# Designing an antibody Fv against a RelE/ParE family toxin

The target is a type II toxin-antitoxin system RelE/ParE family toxin from Microbacteriaceae.

Target sequence: MIQTFAENDTERVWQRVHVRKFGPDLQRIANRKLLILDAAETINDLRVPPGNRLEQLQGNRKDQHSIRVNDQWRICFTWTPAGPIDVEITDYH

Starting Fv, numbered sequentially along each chain: VH: EVQLVQSGAEVKKPGASVKVSCKASGYSFRKTQIHWVRQAPGQGLEWIGYIHLSILTTTYRRKFQGRVTMTADTSTSTVYMELSSLRSEDTAVYYCARLDLYEFALAYWGQGTLVTVSS VL: DVQVTQSPSSLSASVGDRVTITCRSSQSLRDYDGVNYLSWYLHKPGKAPQLLIYEGSNRLSGVPDRFSGSGSGTDFTLTISSLQPEDFATYYCQQERDYQGTFGQGTKVEIK

Structure prediction before any mutation:
Amino acid sequence: MIQTFAENDTERVWQRVHVRKFGPDLQRIANRKLLILDAAETINDLRVPPGNRLEQLQGNRKDQHSIRVNDQWRICFTWTPAGPIDVEITDYH
Amino acid sequence: EVQLVQSGAEVKKPGASVKVSCKASGYSFRKTQIHWVRQAPGQGLEWIGYIHLSILTTTYRRKFQGRVTMTADTSTSTVYMELSSLRSEDTAVYYCARLDLYEFALAYWGQGTLVTVSS
Amino acid sequence: DVQVTQSPSSLSASVGDRVTITCRSSQSLRDYDGVNYLSWYLHKPGKAPQLLIYEGSNRLSGVPDRFSGSGSGTDFTLTISSLQPEDFATYYCQQERDYQGTFGQGTKVEIK
Repeated sequence: MIQTFAENDTERVWQRVHVRKFGPDLQRIANRKLLILDAAETINDLRVPPGNRLEQLQGNRKDQHSIRVNDQWRICFTWTPAGPIDVEITDYH
Repeated sequence: EVQLVQSGAEVKKPGASVKVSCKASGYSFRKTQIHWVRQAPGQGLEWIGYIHLSILTTTYRRKFQGRVTMTADTSTSTVYMELSSLRSEDTAVYYCARLDLYEFALAYWGQGTLVTVSS
Repeated sequence: DVQVTQSPSSLSASVGDRVTITCRSSQSLRDYDGVNYLSWYLHKPGKAPQLLIYEGSNRLSGVPDRFSGSGSGTDFTLTISSLQPEDFATYYCQQERDYQGTFGQGTKVEIK
């Protein structure tokens, strides 16, 4: 289960509250990806479906992972035994 | 094996309420959505809404907003749908169904509960 | 509100016939990644509905190969390549693009 969010706007997408900076399609797709993240029991569960494109981040963020929302946006998080923490919808070019 | 077992048939008068239960067996109760779908005699399937079991949020079809309430008891792995202000048009078989998050579709269904509303 | 409409409402066919059923949506069901939020179900009297096809074209494990889904965006088709006696049923499409799980009105397939 998702334990924490890194920002209020991501938590609002999770709760299906409108977020002005995100378009409605982005919010719907991100909400579906957050449902998958919440249901995951291990990090490897997130390799399915393969469109998640699960990645470990590099450099000073190498303790973090991400899954794809679209070509511009990803969901970043830290995986812990209790579930994902610091979950955030992140703009990546 | 995921199973959904619903409560038995009910007969109600117009203006009453009905509460149908759906008991899930399986480890993953909290990690999914339970949807409710009905079929009136001679009619097609009609989606009513769902409850998300992780955070207990609900979404109802607009037609049912204000008359339907979905709740869950996580200690018994049971979801409830209550429909109020019953009319004869609410006579139907009511199904609960579990969303599979990877297919994103209703992969598991209860056996159905007949609700009859008659004078 | 996203609406879906099936065609035809009913049909009669013989065992071995190819059967096609269409589902048309009032709005696109496709997301940025090309995923279509449309499913197909089979429903027989006295039984719970059964999922056949998800995301427009993906056959659920255990569903016979004669069932296939196609289409994208607003227009979708369920095809039964060679109708069998057990395929007598009513078929439904369902969309979930907008947090509403709207069903089509159904297509009754009669064997004869």

All structures and outcomes here are computed predictions rather than measurements, and real binding may differ.

## The light-chain loops and their heavy-chain neighbours

Problem: Light Y99, in CDR-L3, rests against target R16, R28 and N31. What is your best estimate: does light Y99Q strengthen, weaken or preserve binding?

Solution: It weakens binding greatly, by this estimate, and the starting design remains our template, the best so far. The mutant cannot be placed reliably on the target. Glutamine probably lacks the broad face that an aromatic ring offers the two arginines.

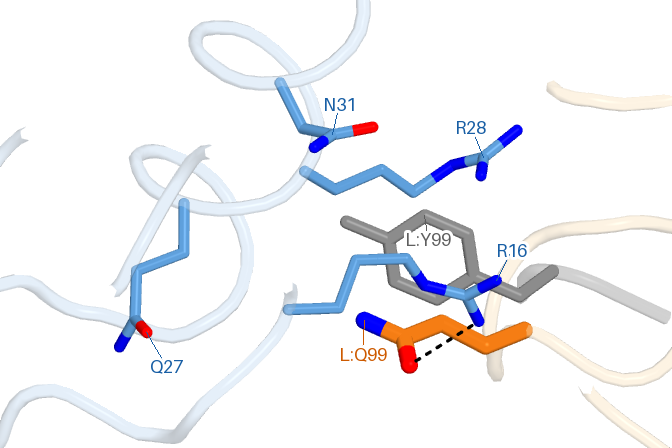
Light Y99Q is shown with the old side chain in gray, the new one in orange, and target R16, R28 and N31 in blue. Only one of the repeated predictions is pictured each time, with dashes for its possible hydrogen bonds; the discussion ignores those that don't recur across predictions.

Problem: Heavy S54 hydrogen-bonds to target D38, light Y32 touches target D25, L26, I29 and N70, and light Y99 meets the two arginines. Do heavy S54K, light Y32I and light Y99V together improve recognition?

Solution: No, predicted recognition worsens sharply, and no dependable binding arrangement emerges. Losing the light Y99 ring is a plausible cause, although the three edits cannot be separated.

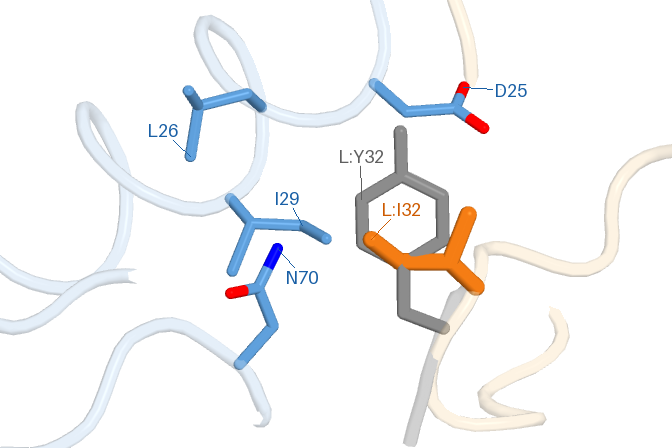
Light Y32I appears beside target D25, L26, I29 and N70.

Problem: Light Y32F removes only the hydroxyl from the CDR-L1 ring lying against target D25, L26, I29 and N70. Is it likely to strengthen binding?

Solution: No, it is probably neutral. Phenylalanine keeps all those contacts except target L26, suggesting that the hydroxyl contributes little.

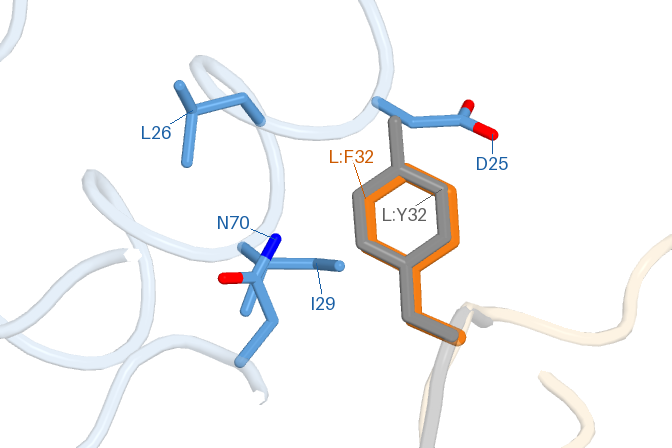
Light Y32F is drawn with target D25, L26, I29 and N70.

Problem: Heavy L101, in CDR-H3, touches target L35, while light Y99 meets target R16, R28 and N31. How should a mutant with heavy L101G and light Y99F rank against the template?

Solution: Far below it in predicted binding, with no trustworthy placement on the target. The missing leucine side chain, a floppier loop or the lost hydroxyl could each be responsible.

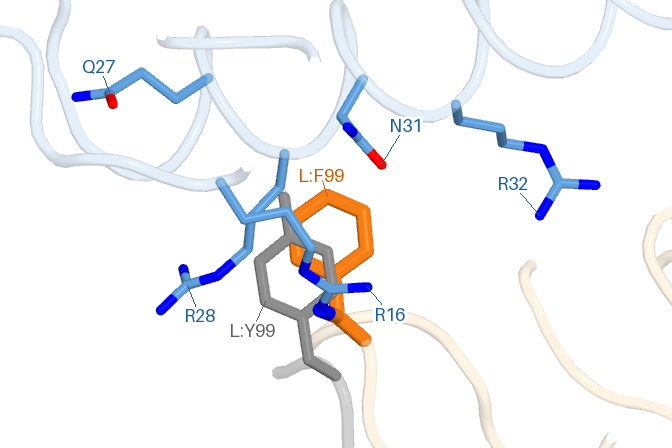
Light Y99F is shown near target R16, R28 and N31.

Problem: Light D31, in CDR-L1, touches target I29. Can you tell me whether light D31E, one methylene longer, improves affinity?

Solution: Yes, predicted affinity improves, and this mutant becomes the template. Glutamate keeps the contact with target I29 and forms salt bridges to target R28 and R32. That reach apparently outweighs both its closeness to the negative target D25 and the loss of the bridge from light D33 to target R68.

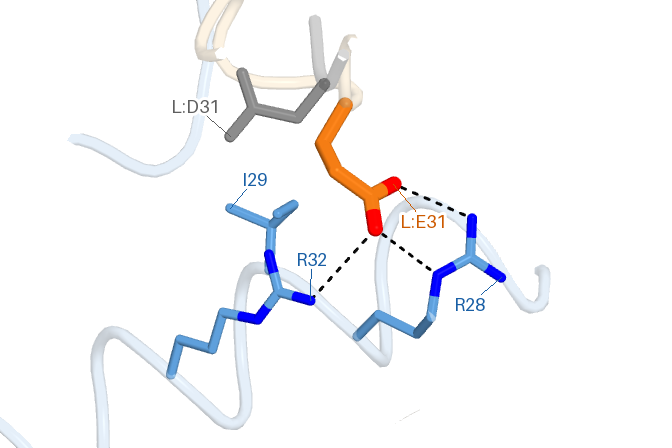
Light D31E appears with target R28, I29 and R32.

Problem: Heavy Y102 now lies against target V48 and P49, and light Y32 against target D25 and L26. How does heavy Y102R with light Y32R look for binding?

Solution: Poor; modelled binding deteriorates. Heavy R102 keeps only target V48, and light R32 merely grazes target I29, R68 and N70. Positive charge may suit neither the hydrophobic patch nor the surroundings of target R68, but neither edit is tested alone.

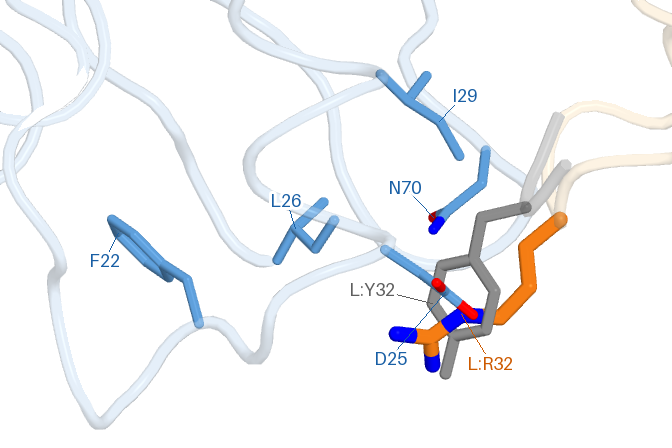
Light Y32R is drawn near target D25, L26, I29 and N70.

Problem: Light R97, in CDR-L3, sits near the similarly charged target R28 and shares a backbone hydrogen bond with target R32. Would you estimate that light R97F strengthens, weakens or preserves binding?

Solution: It weakens binding, by this estimate. The ring settles against target R28 and the backbone bond survives, but light Y32 loses target L26 and light Y37 loses target I29. In this template, those losses may outweigh any relief from repulsion.

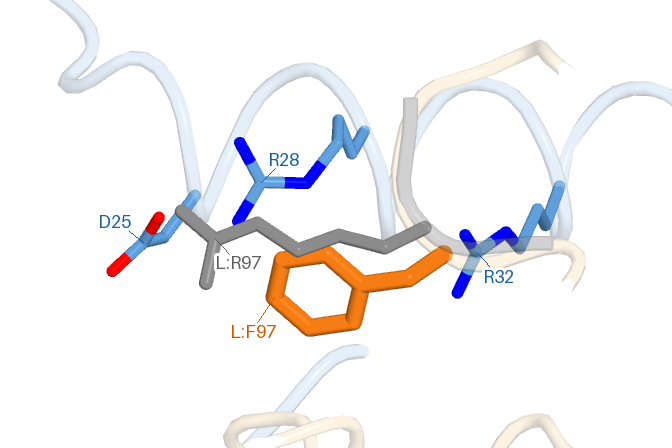
Light R97F is shown with target D25, R28 and R32.

Problem: Light Y32S replaces the ring against target D25 and L26 with a small polar side chain. Does it confer better recognition?

Solution: Yes, predicted recognition improves, and the edit joins the template. Serine hydrogen-bonds to target D25 and N70, while light D33 gains a backbone bond with target R68. A short hydroxyl-bearing side chain seems to fit these polar partners better than either ring tried.

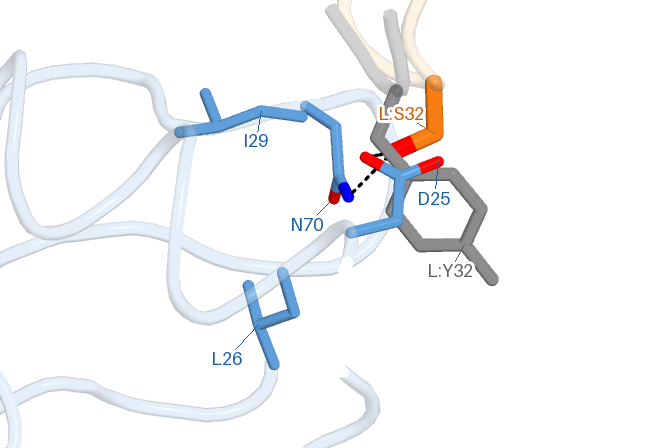
Light Y32S appears among target D25, L26, I29 and N70.

## The heavy-chain loops and the target's helices

Problem: Heavy I55, in CDR-H2, touches target W14, and heavy Y102 touches target V48 and P49. Are heavy I55L and heavy Y102F likely to strengthen binding?

Solution: No, the pair is probably neutral, and the template stands. Both replacements keep the same partners, suggesting that similar hydrophobic shapes serve about equally well.

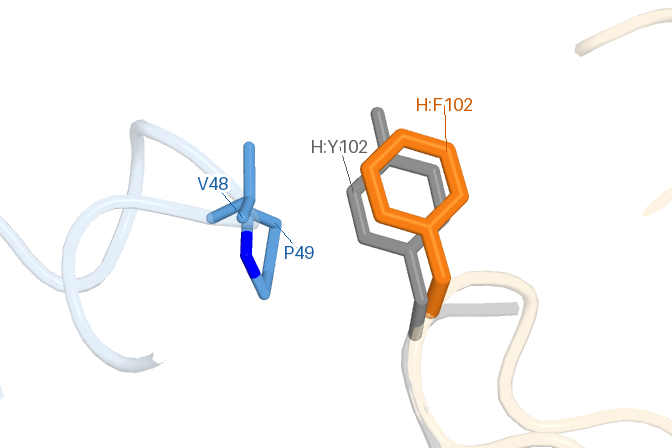
Heavy Y102F is drawn beside target V48 and P49.

Problem: In CDR-H3, heavy L101 contacts target L35 and I36, while heavy E103 has no consistent partner. Where should heavy L101V with heavy E103V rank against the template?

Solution: Above it in predicted binding, so both edits carry forward. Heavy V101 keeps both contacts, heavy V103 brushes target R32, and heavy Y102 shifts from target V48 and P49 to I36. A less charged loop with smaller side chains may fit this hydrophobic stretch of helix better, though neither edit can claim the credit alone.

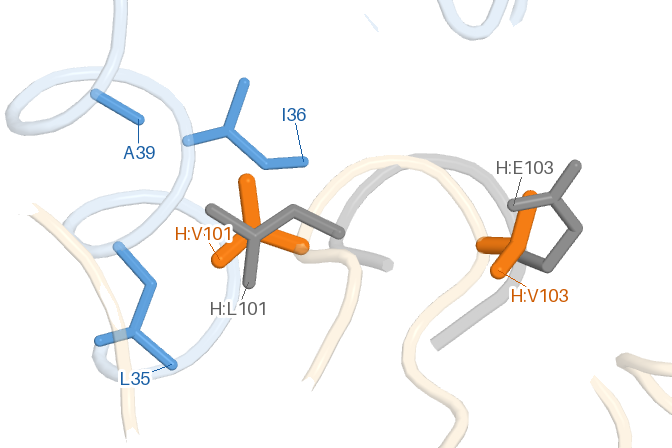
Heavy L101V and heavy E103V are shown with target L35, I36 and A39.

Problem: Heavy Q33 skims target L35, heavy Y50 hydrogen-bonds to target R16, and light Y99 contacts target R16, R28 and N31. Can you say whether heavy Q33L, heavy Y50D and light Y99W together improve affinity?

Solution: No, computed affinity is steady, and none is kept. Leucine rests on target L35, aspartate forms a salt bridge with target R16, and tryptophan retains the contacts of light Y99. Another large aromatic seems acceptable there, although gains and losses could be cancelling.

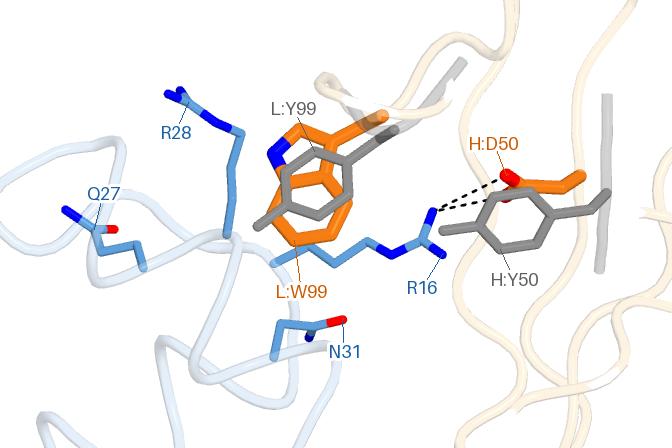
Light Y99W and heavy Y50D appear with target R16, R28 and N31.

Problem: Heavy S54, in CDR-H2, hydrogen-bonds to target D38, and light S32 to target D25 and N70. How do heavy S54Y and light S32M look together?

Solution: Very poor; predicted binding falls steeply. Heavy Y54 finds no lasting partner, and light M32 lies against target D25, L26 and N70 without hydrogen bonds. Bulk appears to be no substitute for the serines' polar contacts, though each edit's share is unknown.

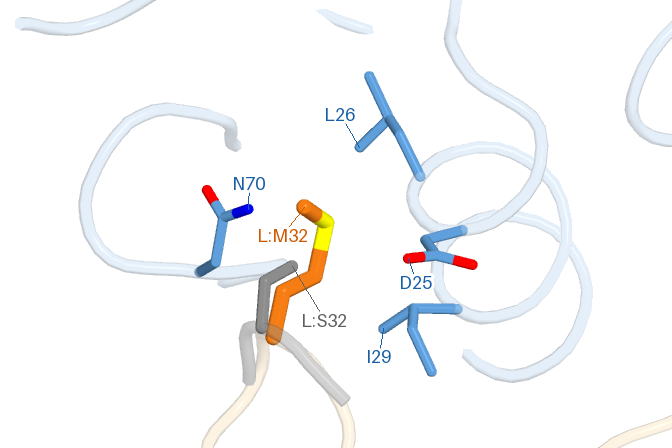
Light S32M is drawn with target D25, L26, I29 and N70.

## Around the target's arginines

Problem: Light D33, in CDR-L1, touches target I29 and has a backbone hydrogen bond with target R68. By your estimate, does light D33S strengthen, weaken or preserve binding?

Solution: It weakens binding, according to the prediction. Serine hardly reaches target I29, and light E31, S32 and Y37 lose polar links to target R28, N70 and R32, respectively. The aspartate may help position the whole loop.

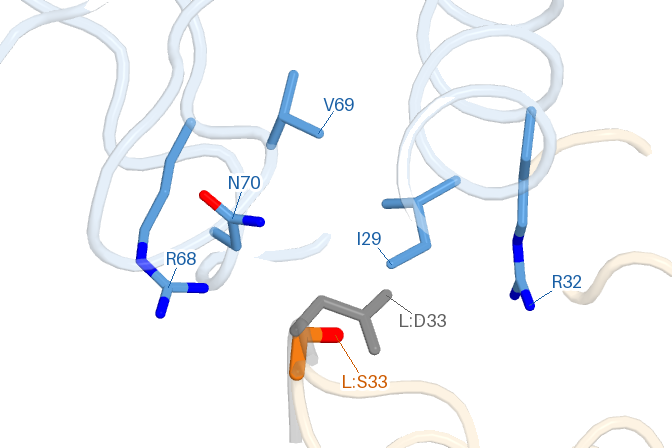
Light D33S is shown near target I29, R32, R68 and N70.

Problem: Light Y37, also in CDR-L1, leans on target R32 and hydrogen-bonds to it. Does light Y37E improve recognition?

Solution: No, modelled recognition worsens. Glutamate makes only glancing contact with target R32 and forms no salt bridge. An opposite charge probably cannot replace the ring unless it is placed to pair.

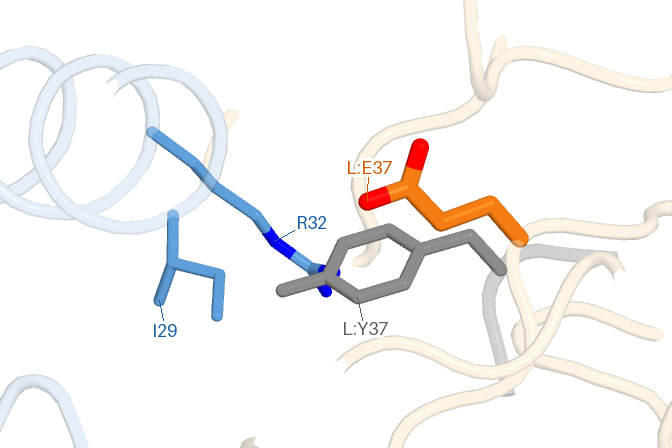
Light Y37E appears beside target I29 and R32.

Problem: Light E55, in CDR-L2, forms a salt bridge with target R32. Is the shorter light E55D likely to strengthen binding?

Solution: No, it is probably neutral, and glutamate stays. Aspartate loses the bridge, which may be dispensable because light E31 and Y37 also engage that arginine.

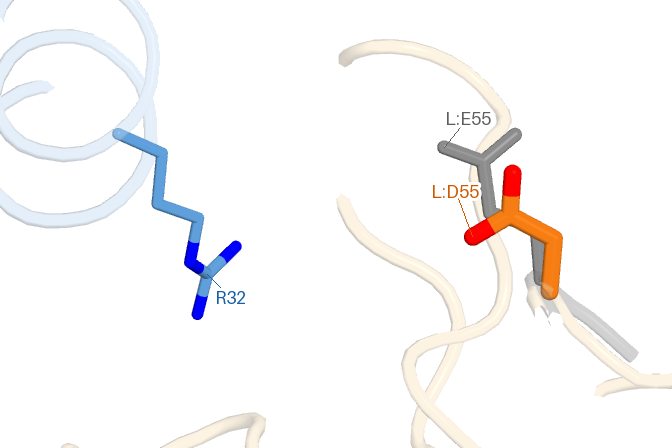
Light E55D is drawn with target R32.

Problem: Heavy T59, in CDR-H2, touches target R16 and hydrogen-bonds to it. How should heavy T59D rank against the template?

Solution: Level with it in predicted binding, so threonine stays. Aspartate makes a salt bridge with target R16, perhaps just exchanging one polar contact for another of similar worth.

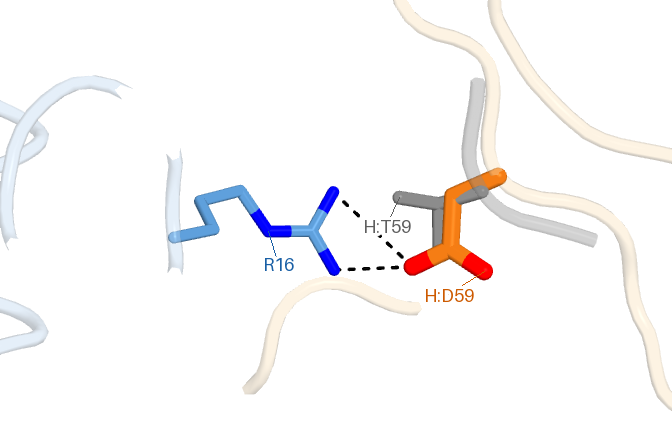
Heavy T59D is shown beside target R16.

Problem: Heavy T32, in CDR-H1, has no regular target contact, heavy F104 rests on target R32, and light R97 sits near the positive target R28. Could you tell me whether heavy T32Y, heavy F104Y and light R97F together improve affinity?

Solution: Yes, predicted affinity improves, and all three enter the template. Heavy Y32 reaches target A39, heavy Y104 spans target R32 and L35, and light F97 lies against target R28 with a backbone bond to target R32. Broader aromatic packing may explain the gain. Light R97F fares worse alone in an earlier template, so its effect either depends on context or is outweighed here.

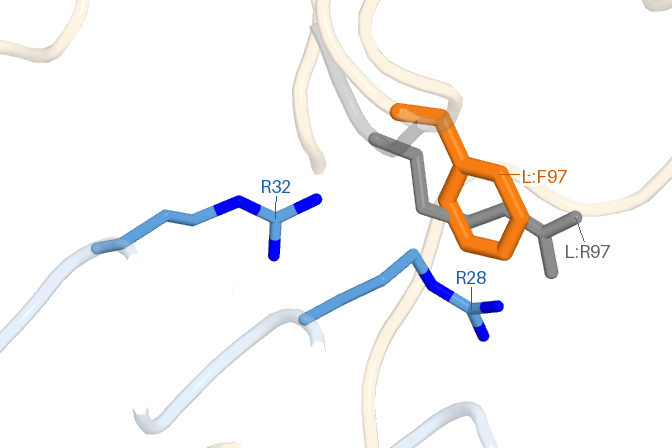
Light R97F appears with target R28 and R32.

Problem: Heavy Y104, in CDR-H3, contacts target R32 and L35. How does heavy Y104G look for binding?

Solution: Poor; binding is expected to deteriorate, and tyrosine stays. Glycine scarcely meets target R32, and light E31 also stops packing against that arginine. The ring probably supplies contact surface and helps hold the arginine in place.

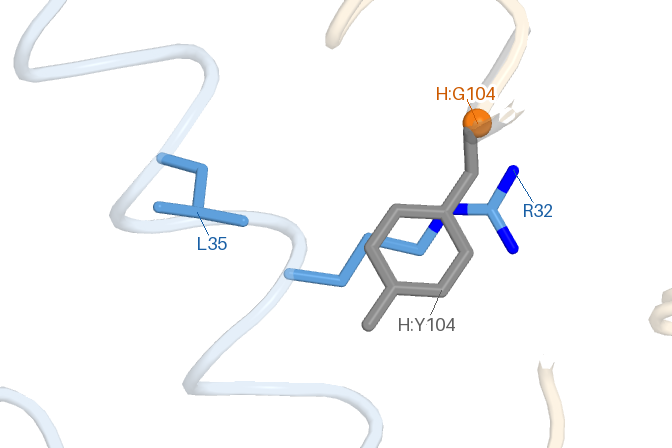
Heavy Y104G is drawn beside target R32 and L35.

## The whole interface

The best design carries heavy T32Y, L101V, E103V and F104Y with light D31E, Y32S and R97F. Its predicted binding ranks far above that of the start, and its interface is modelled with confidence.

Final Fv: VH: EVQLVQSGAEVKKPGASVKVSCKASGYSFRKYQIHWVRQAPGQGLEWIGYIHLSILTTTYRRKFQGRVTMTADTSTSTVYMELSSLRSEDTAVYYCARLDVYVYALAYWGQGTLVTVSS VL: DVQVTQSPSSLSASVGDRVTITCRSSQSLRESDGVNYLSWYLHKPGKAPQLLIYEGSNRLSGVPDRFSGSGSGTDFTLTISSLQPEDFATYYCQQEFDYQGTFGQGTKVEIK

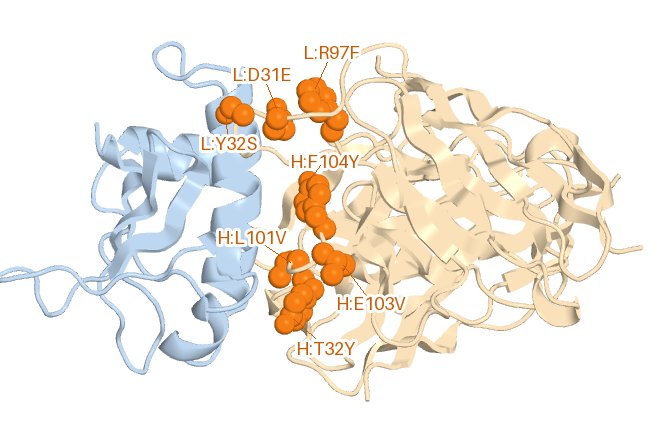
The final complex shows the target in pale blue and the binder in pale orange, with side chains that differ from the start as orange spheres.

The predictions favor a binder that surrounds target R16, R28 and R32 with aromatic rings and a well-placed acid. That means tyrosine at light 99 (or possibly tryptophan), tyrosine at light 37, a ring at heavy 104, and glutamate at light 31 to reach two arginines at once. Heavy Y32 and light F97 are supported only as part of a combination.

They also favor serine at light 32 for target D25 and N70, with aspartate beside it at light 33. On less direct evidence, they favor serine at heavy 54 for target D38, and hydrophobic CDR-H3 side chains such as heavy V101 and Y102 against target L35 and I36.

They argue against removing the rings at light 37, light 99 or heavy 104, enlarging both serines, or placing arginines at heavy 102 and light 32 together. A new salt bridge is no guarantee either, as neither mutant that adds one to target R16 improves predicted binding.